# An antibody against a pyruvate:ferredoxin oxidoreductase core domain

The target is a bacterial protein containing a pyruvate:ferredoxin oxidoreductase core domain, and the binder is an antibody Fv.

Target sequence: MQEGGLEKHNLVLQKKYARIESREQRWEGLFAKDAEVILVAYGTMSRIARSAIRRLRAKGRNVGLIRPITLWPFPRKIFERVKSVGSRVKFLVVEMSYGQMLEDVLLAVNGKFPVEFLGRAGGGIPGEDEIIEKVTKGY

Starting heavy and light chains: VH: EVQLQQSGAELVRPGALVKLSCKASGFINGNYIIHWVKQRPEQGLEWIGWIYIGEGDTIYDPRFRGKASITADTSSNTAYLQLSSLTSEDAAVYYCATLALRSDAAQSYWGQGTTLTVSA VL: DIQMTQSPSSLFASLGGKVTITCKASQDINKYLAWFQHKPGKGPRLLIHYASNLQPGIPSRFSGSGSGRDYSFSISNLEPEDIATYYCLQSNSSYTFGGGTKLEIK

Backbone model:
Amino acid sequence: MQEGGLEKHNLVLQKKYARIESREQRWEGLFAKDAEVILVAYGTMSRIARSAIRRLRAKGRNVGLIRPITLWPFPRKIFERVKSVGSRVKFLVVEMSYGQMLEDVLLAVNGKFPVEFLGRAGGGIPGEDEIIEKVTKGY
Amino acid sequence: EVQLQQSGAELVRPGALVKLSCKASGFINGNYIIHWVKQRPEQGLEWIGWIYIGEGDTIYDPRFRGKASITADTSSNTAYLQLSSLTSEDAAVYYCATLALRSDAAQSYWGQGTTLTVSA
Amino acid sequence: DIQMTQSPSSLFASLGGKVTITCKASQDINKYLAWFQHKPGKGPRLLIHYASNLQPGIPSRFSGSGSGRDYSFSISNLEPEDIATYYCLQSNSSYTFGGGTKLEIK
């Protein structure tokens, strides 16, 4: 195979993979349509976030969840859909990592809504009470 | 186009304090993360920490706590790296960067680097 | 805290040849590994993300692979413009660069 032929073939594969990645975005939404605050969490943090949401909604707070299922490709489409529906929502990214998902969410939201962060502090992971405190801060 | 423009070279004495700047353009509404990275020739690249410009959140590598302080001015889209109690170990090139590496639309923009020289 | 061991620290190679650089993580980094090219006087340039995905505009002679803890980066058909230092960066938890590989072409 000539060098130029291999390079062209790889470019075609890259474009094909980009289309597949766009179609493969998966996420789960919970109470997200009308929420004033949308938590973004996956894995262990999504289970903790769901528990926090149950407590917050029992207190009358309209809180939802977006749980990315595919982290690669990141499910940008759900955030783009929110941008087209409402302008009063804010996001709270909750993660055990050091802001890696925060950066994905910031790219997807593209400045249309406030995005807040609750992450690893000193080696600990965010707990349910920390999420509740962060959401209710400023009452 | 996205650009990160860093301040010019610095020559400082041991024990002094220095504040380096990184002006960002092409980012929307200051809602982005700026990382700082140290480079010494024999040590390679070292991640210092980041600042979320819009909210002011910071995270540091433990090795740089007490040495580095990262701040920002959202009105000018400028991040700052302050280094205190300078020694010869702090002489390096310092970069600001974005490191959105986990997204399917991965992007990484880097400033040109700021050379810090520490001399007696 | 994740450690990254990059090998080798330096390489000499011939034009048109092939080189391979490796990075080993102290724990599983779930393919969150990027490769950067760094030339003097400029900031690093992102070549590959998620272990194997080429950035737009990067020639196909650059490639990456790996999973878990073990990752490889290769440059085939070496050209003079490839003279640079190469770094891996894990971003699974925090950010850790490998020690770098200085590539020289004879």
């Amino acid at each position: 195979m000539q060098e130029g032929g291999l390079e062209k073939h790889n470019l075609v594969l890259q474009k094909k993979y980009a289309r597949i990645e766009s179609r493969e975005q998966r996420w789960e939404g919970l109470f997200a349509k009308d929420a004033e605050v949308i938590l973004v969490a996956y894995g262990t943090m999504s289970r903790i976030a769901r528990s926090a949401i149950r407590r917050l909604r029992a207190k009358g707070r309209n809180v939802g969840l977006i749980r990315p299922i595919t982290l690669w490709p990141f499910p940008r489409k759900i955030f783009e859909r929110v941008k087209s529906v409402g302008s009063r929502v804010k996001f709270l990214v909750v993660e055990m990592s050091y802001g890696q998902m925060l950066e994905d969410v910031l790219l997807a939201v593209n400045g249309k809504f406030p995005v807040e962060f609750l992450g690893r502090a000193g080696g600990g992971i965010p707990g349910e009470d920390e999420i509740i405190e962060k959401v209710t801060k400023g009452y | 186009e996205v650009q990160l423009q860093q301040s010019g070279a610095e020559l400082v004495r041991p024990g002094a304090l220095v504040k380096l700047s990184c002006k960002a353009s092409g980012f929307i509404n200051g809602n982005y993360i700026i990382h700082w990275v140290k480079q010494r020739p024999e040590q390679g690249l070292e991640w210092i920490g980041w600042i979320y410009i819009g909210e002011g959140d910071t995270i540091y590598d433990p090795r740089f706590r007490g040495k580095a302080s990262i701040t920002a001015d959202t009105s000018s889209n400028t991040a700052y790296l302050q280094l205190s109690s300078l020694t010869s170990e702090d002489a390096a090139v310092y970069y600001c960067a974005t490191l959105a590496l986990r997204s399917d639309a991965a992007q990484s923009y880097w400033g040109q680097g700021t050379t810090l020289t520490v001399s007696a | 805290d994740i450690q990254m061991t990059q090998s080798p620290s330096s390489l000499f190679a011939s034009l048109g040849g092939k080189v391979t650089i490796t990075c080993k993580a102290s724990q599983d980094i779930n393919k969150y590994l990027a490769w950067f090219q760094h030339k003097p006087g400029k900031g690093p340039r992102l070549l590959i993300h998620y272990a194997s995905n080429l950035q737009p505009g990067i020639p196909s002679r650059f490639s990456g692979s790996g999973s878990g803890r073990d990752y490889s980066f290769s440059i085939s058909n070496l050209e003079p413009e490839d003279i640079a230092t190469y770094y891996c960066l894990q971003s699974n938890s925090s950010y850790t660069f490998g020690g770098g590989t200085k590539l020289e072409i004879k």

The site spans the target's Trp72 loop, the stretch from Tyr98 to Asn110, and the strand carrying Val115 and Phe117. Antibody residues are marked heavy or light and numbered sequentially along each chain. All structures and binding outcomes here come from prediction, and none is measured. Each mutant is built on and compared with the working design, the best so far.

## CDR-H1, CDR-H3 and the light-chain loops

What does heavy I28P/light S91T do? Heavy Ile28 rests against target Asn110, and light Ser91 grazes target Gln100. Predicted binding is essentially unchanged, and neither substitution is kept. Both new residues only brush those same partners, suggesting that little depends on the isoleucine's contact.

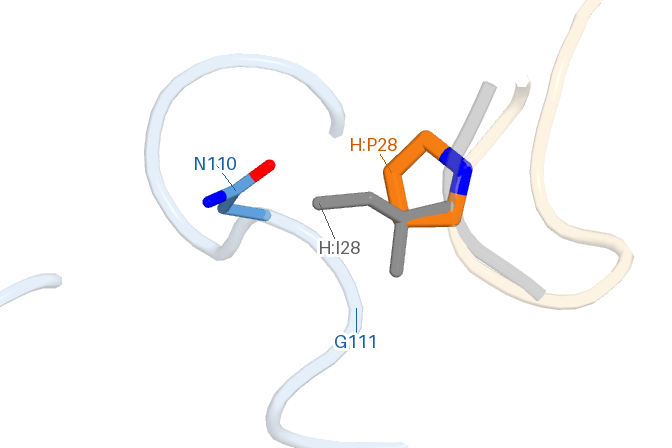
Heavy I28P beside target Asn110 and Gly111, with the old side chain gray, the new one orange and target residues blue. Each close-up shows one of several predicted models, with close polar atoms joined by dashes; the text counts only contacts that most of the models share.

How does heavy D104P/light N53Y fare? Heavy Asp104 lies against target Trp72 and Pro73 and forms a salt bridge with Arg76, while light Asn53 touches target Trp72. Computed binding goes up, and this mutant becomes the working design. The proline gives up the salt bridge but adds target Glu21, and the tyrosine reaches target Tyr17 and Ile20. The light Leu54 backbone also gains hydrogen bonds to target Gln14 and Tyr17. Broader coverage of this largely nonpolar patch probably helps, though neither substitution can be credited separately.

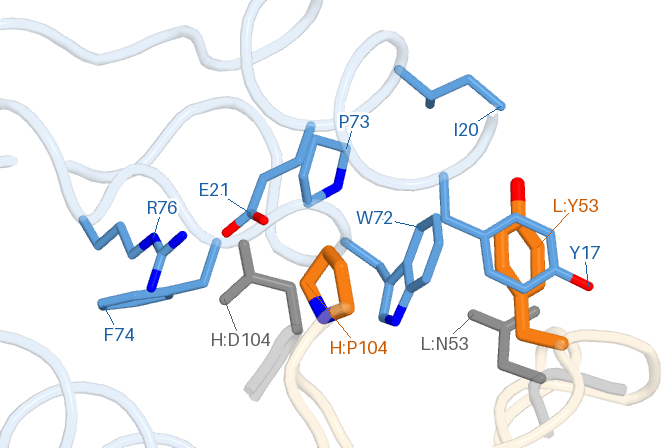
Heavy D104P/light N53Y among target Tyr17, Ile20, Glu21, Trp72, Pro73 and Arg76.

What follows from heavy S103Q/light S93Y? Heavy Ser103 skims target Trp72 and Asp104, and light Ser93 skims target Tyr98 and Gln100. The mutant scores about level with the working design and is set aside. The tyrosine settles against target Ser97 and Tyr98, while the glutamine makes only glancing contacts. Heavy Asn31 loses target Gly111, so gains and losses may cancel.

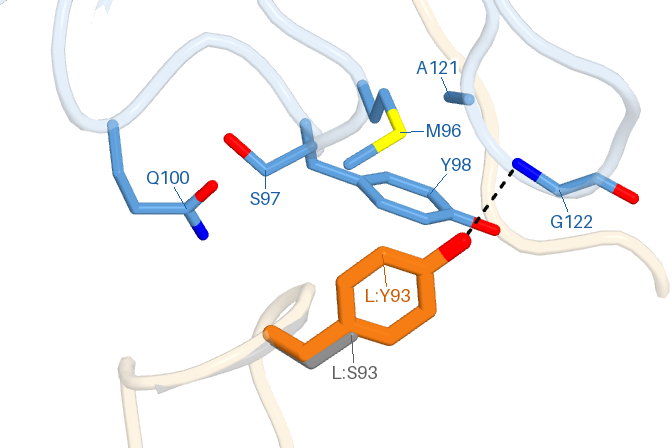
Light S93Y near target Ser97, Tyr98 and Gln100.

## Heavy position 102 in CDR-H3

What happens with heavy R102N, at an arginine that leans on target Gln100? Predicted binding is greatly reduced. Asparagine still meets that residue, but the antibody shifts, and heavy Trp50 loses target Gly99 while light Tyr32 loses target Trp72. This position may help set how the whole antibody sits.

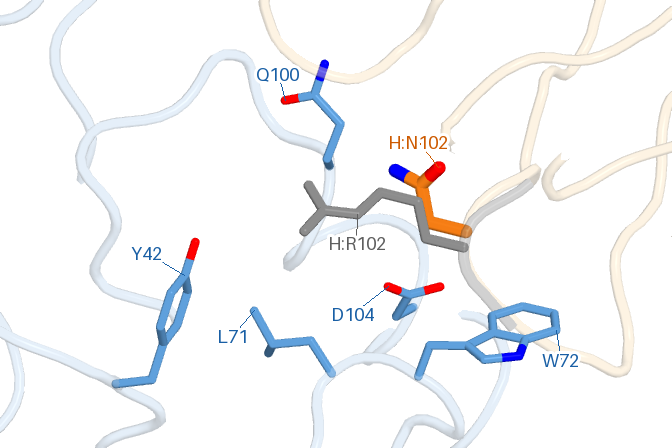
Heavy R102N with target Leu71, Trp72, Gln100 and Asp104.

And heavy R102L with light S91T/S93D? All three original residues meet target Gln100, light Ser91 now through a backbone hydrogen bond, and light Ser93 also grazes target Tyr98. The predicted effect is strongly negative. The mutant cannot be placed reliably on the target, so there are no new contacts to interpret.

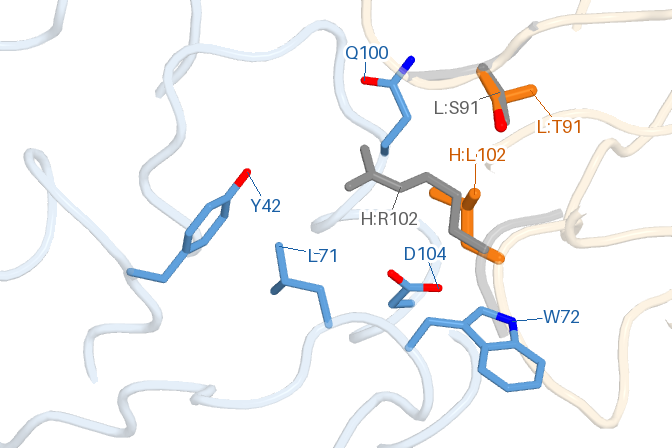
Heavy R102L/light S91T, laid onto the earlier design's pose, near target Trp72, Gln100 and Asp104.

What does heavy R102L do alone, replacing the arginine beside target Gln100? It scores far below the working design. Leucine keeps that contact, but the antibody moves again, separating light Tyr32 from target Trp72 and light Leu54 from target Gln14. In this background, neither a shorter polar side chain nor a hydrophobic one seems able to preserve the fit.

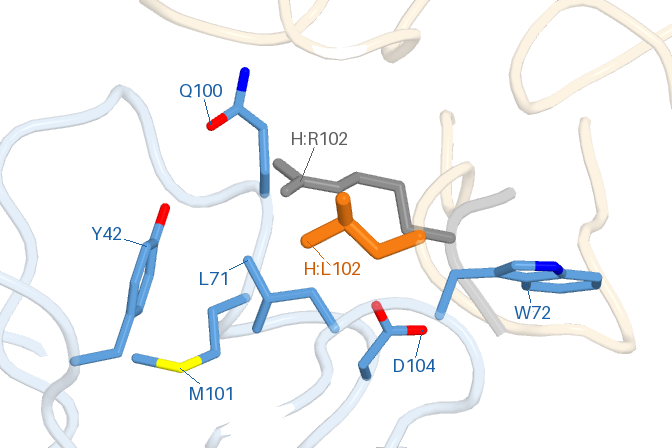
Heavy R102L with target Leu71, Trp72, Gln100, Met101 and Asp104.

## CDR-L2 and the surroundings of CDR-H3

How does light Y53F compare, given that the tyrosine covers target Tyr17, Ile20 and Trp72? Predicted binding stays about the same, and tyrosine is retained. Phenylalanine covers the same residues, so the hydroxyl appears dispensable.

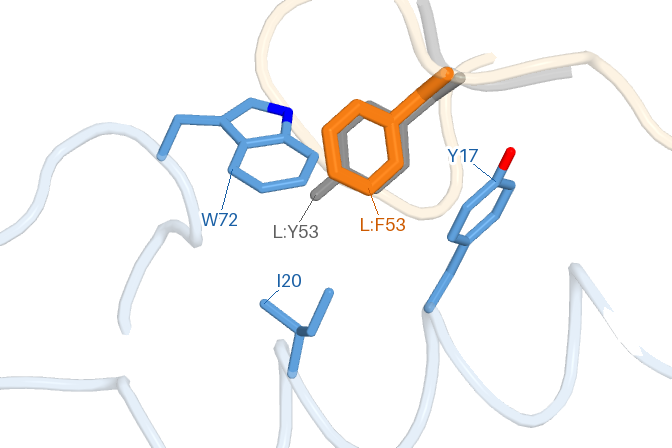
Light Y53F beside target Tyr17, Ile20 and Trp72.

What comes of heavy H35F/light L54V? Heavy His35 just reaches target Glu103, while light Leu54 lies against target Leu13 and bonds through its backbone to Gln14 and Tyr17. Computed binding goes down sharply. The phenylalanine presses on target Glu103, and the valine keeps only a faint contact with target Tyr17. A nonpolar ring beside a carboxylate and a loosened hold on the helix are both plausible costs.

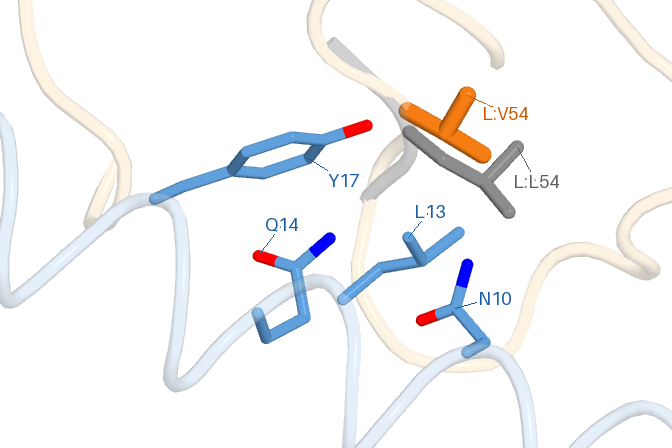
Light L54V near target Asn10, Leu13, Gln14 and Tyr17.

What about heavy R102T/light Y95P, where both original residues contact target Gln100? The pair is computed to be highly unfavorable. Threonine keeps that contact and hydrogen-bonds to target Asp104, while proline meets target Tyr98 instead. The contacts of heavy Trp50 and light Tyr32 disappear as they did with heavy R102N, hinting at a similar disturbance, although the proline may contribute.

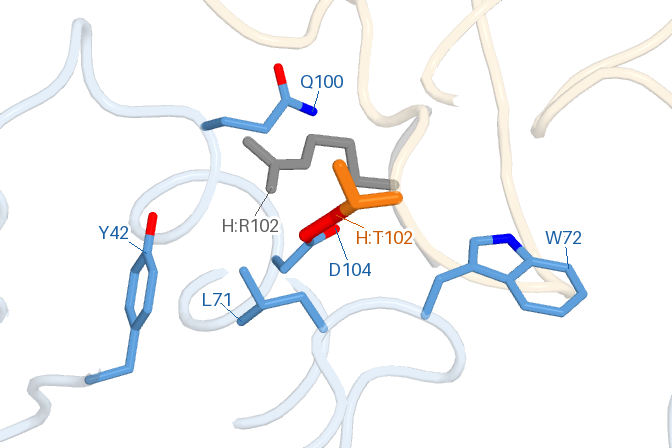
Heavy R102T with target Trp72, Gln100 and Asp104.

What is the effect of heavy A105I, where the alanine has no lasting target contact? Predicted binding is reduced. Isoleucine reaches target Tyr17, and heavy Arg102 gains a salt bridge to target Asp104, but the backbones of light Leu54 and Gln55 lose hydrogen bonds to target Gln14 and Asn10. The added bulk may nudge CDR-L2 away from the helix.

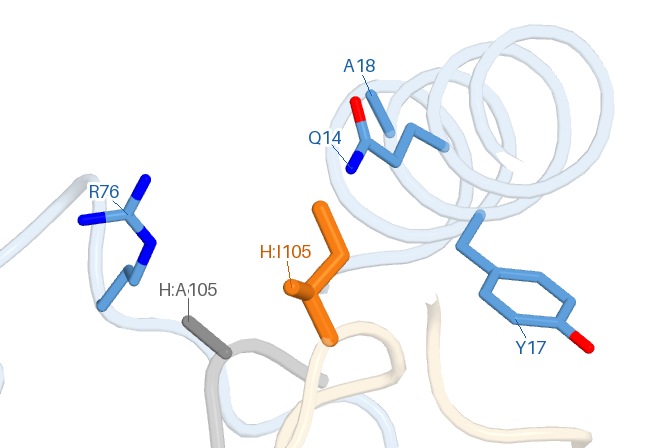
Heavy A105I near target Gln14, Tyr17, Ala18 and Arg76.

## The heavy-chain face

How does heavy I33V/D57Q/R102L turn out? Heavy Ile33 contacts target Leu102, Glu103 and Leu106, heavy Asp57 meets target Phe117, and heavy Arg102 meets target Gln100. Predicted binding is improved, and all three substitutions enter the working design. Valine releases target Leu106, and glutamine stays against target Phe117. The new leucine nestles among target Leu71, Phe74, Gln100, Met101 and Asp104, with backbone hydrogen bonds to Phe74 and Asp104.

Heavy R102L alone was computed to be very unfavorable, so its effect depends on context. One or both accompanying substitutions may let the loop settle into this mostly hydrophobic pocket.

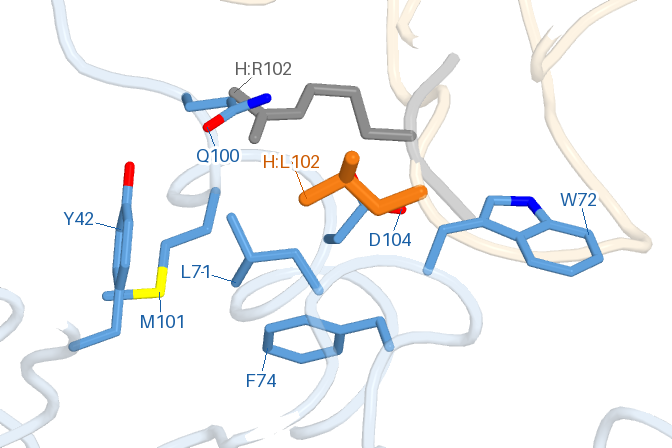
Heavy R102L with target Leu71, Phe74, Gln100, Met101 and Asp104.

Where does heavy Y52I/T98R lead? Heavy Tyr52 spans target Leu102, Leu106, Val115 and Phe117 and hydrogen-bonds to the Val115 backbone, while heavy Thr98 grazes target Glu103. Computed binding hardly moves, and the pair is not adopted. Isoleucine keeps only target Leu102, while arginine forms a salt bridge with target Glu103, which loses its hydrogen bond from heavy His35. The new ion pair may offset the lost packing, but neither substitution is tested alone.

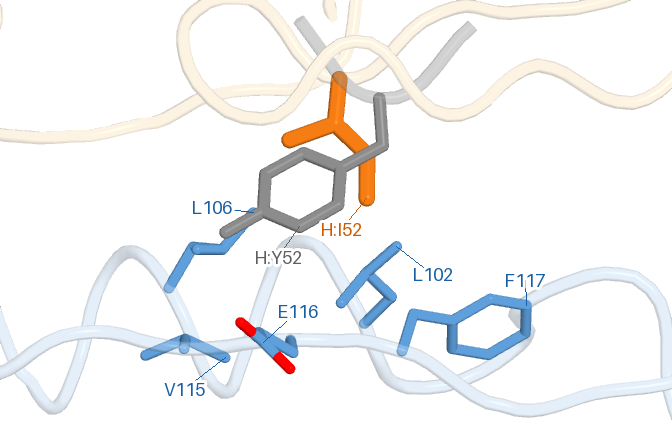
Heavy Y52I near target Leu102, Leu106, Val115 and Phe117.

What results from heavy L99Q/light Y53M? The heavy Leu99 backbone bonds to target Glu103, and light Tyr53 covers target Tyr17, Ile20 and Trp72. The mutant scores far below the working design. Glutamine loses the hydrogen bond, and methionine no longer reaches target Ile20. A disturbed CDR-H3, a flexible chain replacing a flat ring, or both could be responsible.

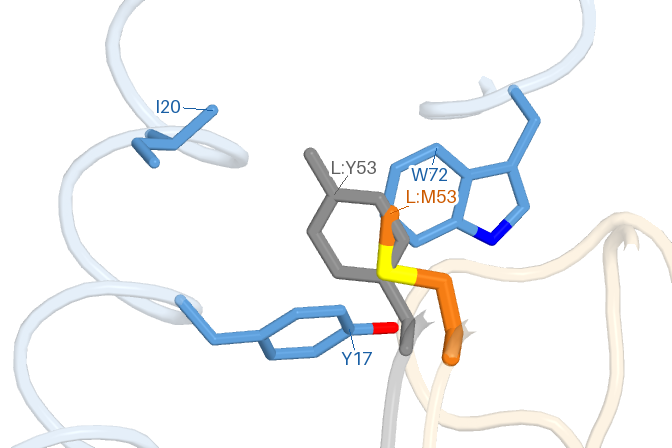
Light Y53M beside target Tyr17, Ile20 and Trp72.

How does heavy L99M/L101D compare? The backbones of these leucines hydrogen-bond to target Glu103 and Asp104, respectively. Predicted binding is greatly reduced. Methionine has no lasting target contact, and aspartate only brushes target Lys112 and Phe113. Both bonds are gone, perhaps because the loop's shape changes or because the new negative charge is repelled by the acidic pair.

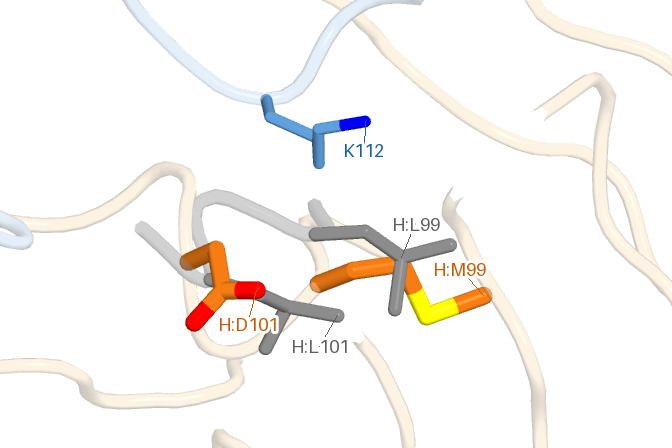
Heavy L99M/L101D near target Lys112, with the old binder laid onto the new pose.

And heavy L101Y, at the leucine whose backbone bonds to target Asp104? The predicted effect is negative. Tyrosine only skims target Trp72 and Asp104, and the hydrogen bond is lost. Since the ring adds no charge, side-chain shape probably matters for positioning this backbone.

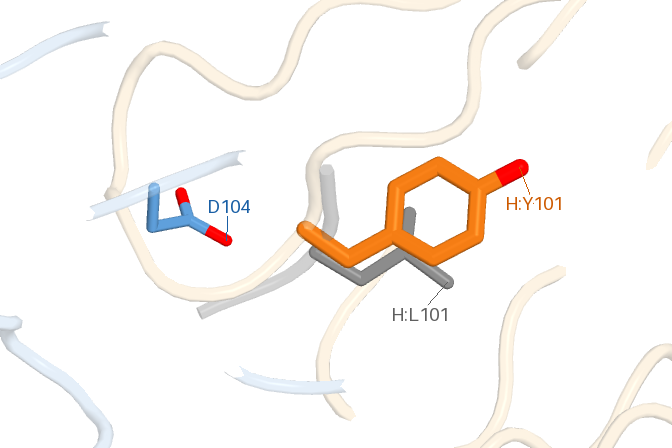
Heavy L101Y near target Asp104.

## CDR-H1 and CDR-L3

What does heavy I28P do by itself, with the isoleucine still against target Asn110? Predicted binding is about unchanged, so isoleucine stays. Proline lightly touches target Asn110 and Gly111, and heavy Asn29 loses its bond to the target Gly111 backbone. This edge again appears tolerant.

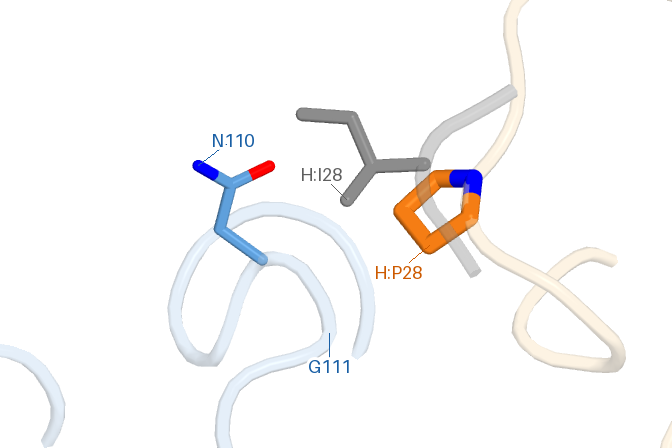
Heavy I28P beside target Asn110 and Gly111.

What happens with light S94G, at a serine resting against target Tyr98? Computed binding goes up, and the substitution joins the working design. Glycine only grazes that ring. Across the interface, heavy Ile28 gains target Gly111 and heavy Asn31 bonds to the target Leu106 backbone, while heavy Asn29 loses its bond to target Gly111. The local contacts do not explain the gain, though extra room or flexibility may let the antibody settle differently.

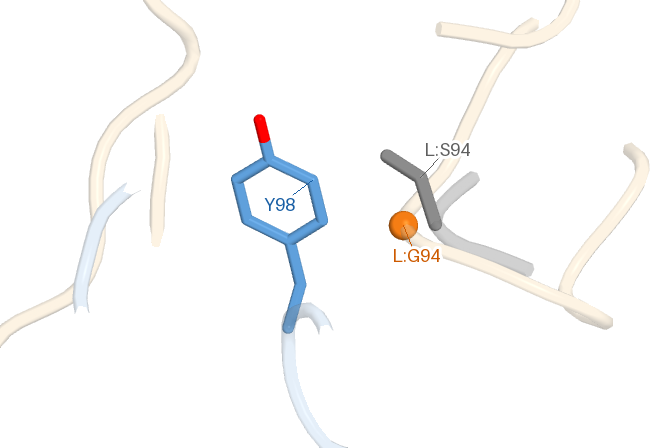
Light S94G beside target Tyr98.

## What the target wants

The best design carries heavy I33V/D57Q/R102L/D104P and light N53Y/S94G. It scores far above the start, and its interface is predicted with confidence.

Final heavy and light chains: VH: EVQLQQSGAELVRPGALVKLSCKASGFINGNYVIHWVKQRPEQGLEWIGWIYIGEGQTIYDPRFRGKASITADTSSNTAYLQLSSLTSEDAAVYYCATLALLSPAAQSYWGQGTTLTVSA VL: DIQMTQSPSSLFASLGGKVTITCKASQDINKYLAWFQHKPGKGPRLLIHYASYLQPGIPSRFSGSGSGRDYSFSISNLEPEDIATYYCLQSNSGYTFGGGTKLEIK

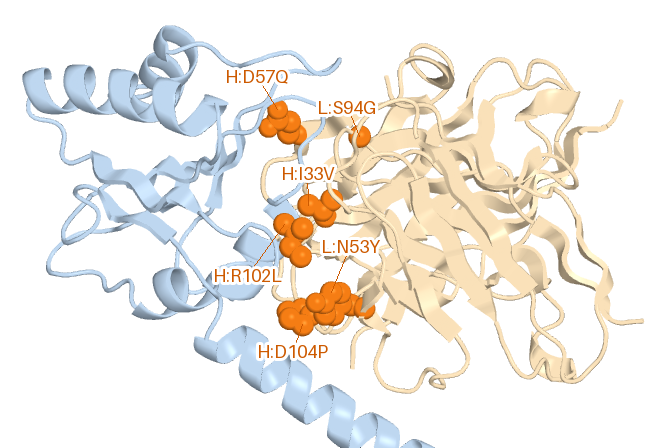
The final complex, with the target pale blue, the binder pale orange and side chains that differ from the start as orange spheres.

The predictions favor covering the target's Tyr17, Ile20 and Trp72 patch with an aromatic ring at light 53, either tyrosine or phenylalanine, alongside proline at heavy 104. Leucine at light 54 continues the contact along the helix. The pocket formed by target Leu71, Phe74 and Met101 suits leucine at heavy 102, but only in the designs that also carry heavy Val33 and Gln57.

Target Glu103 and Asp104 are met by backbone hydrogen bonds from heavy 99 and 101, where the predictions favor keeping leucines, and by polar heavy His35. Heavy Trp50, Tyr52 and Ile59 supply aromatic and aliphatic cover around target Tyr98, Leu102 and Phe117, although the tyrosine can be traded for isoleucine when heavy Arg98 accompanies it. Glycine is preferred at light 94.

The predictions argue against replacing heavy Arg102 in isolation, enlarging heavy Ala105 to isoleucine, or putting tyrosine at heavy 101. Phenylalanine at heavy 35, aspartate at heavy 101 and valine at light 54 are also suspect, though tested only in pairs. Above all, they disfavor new contacts that cost the backbone hydrogen bonds of CDR-H3 or CDR-L2.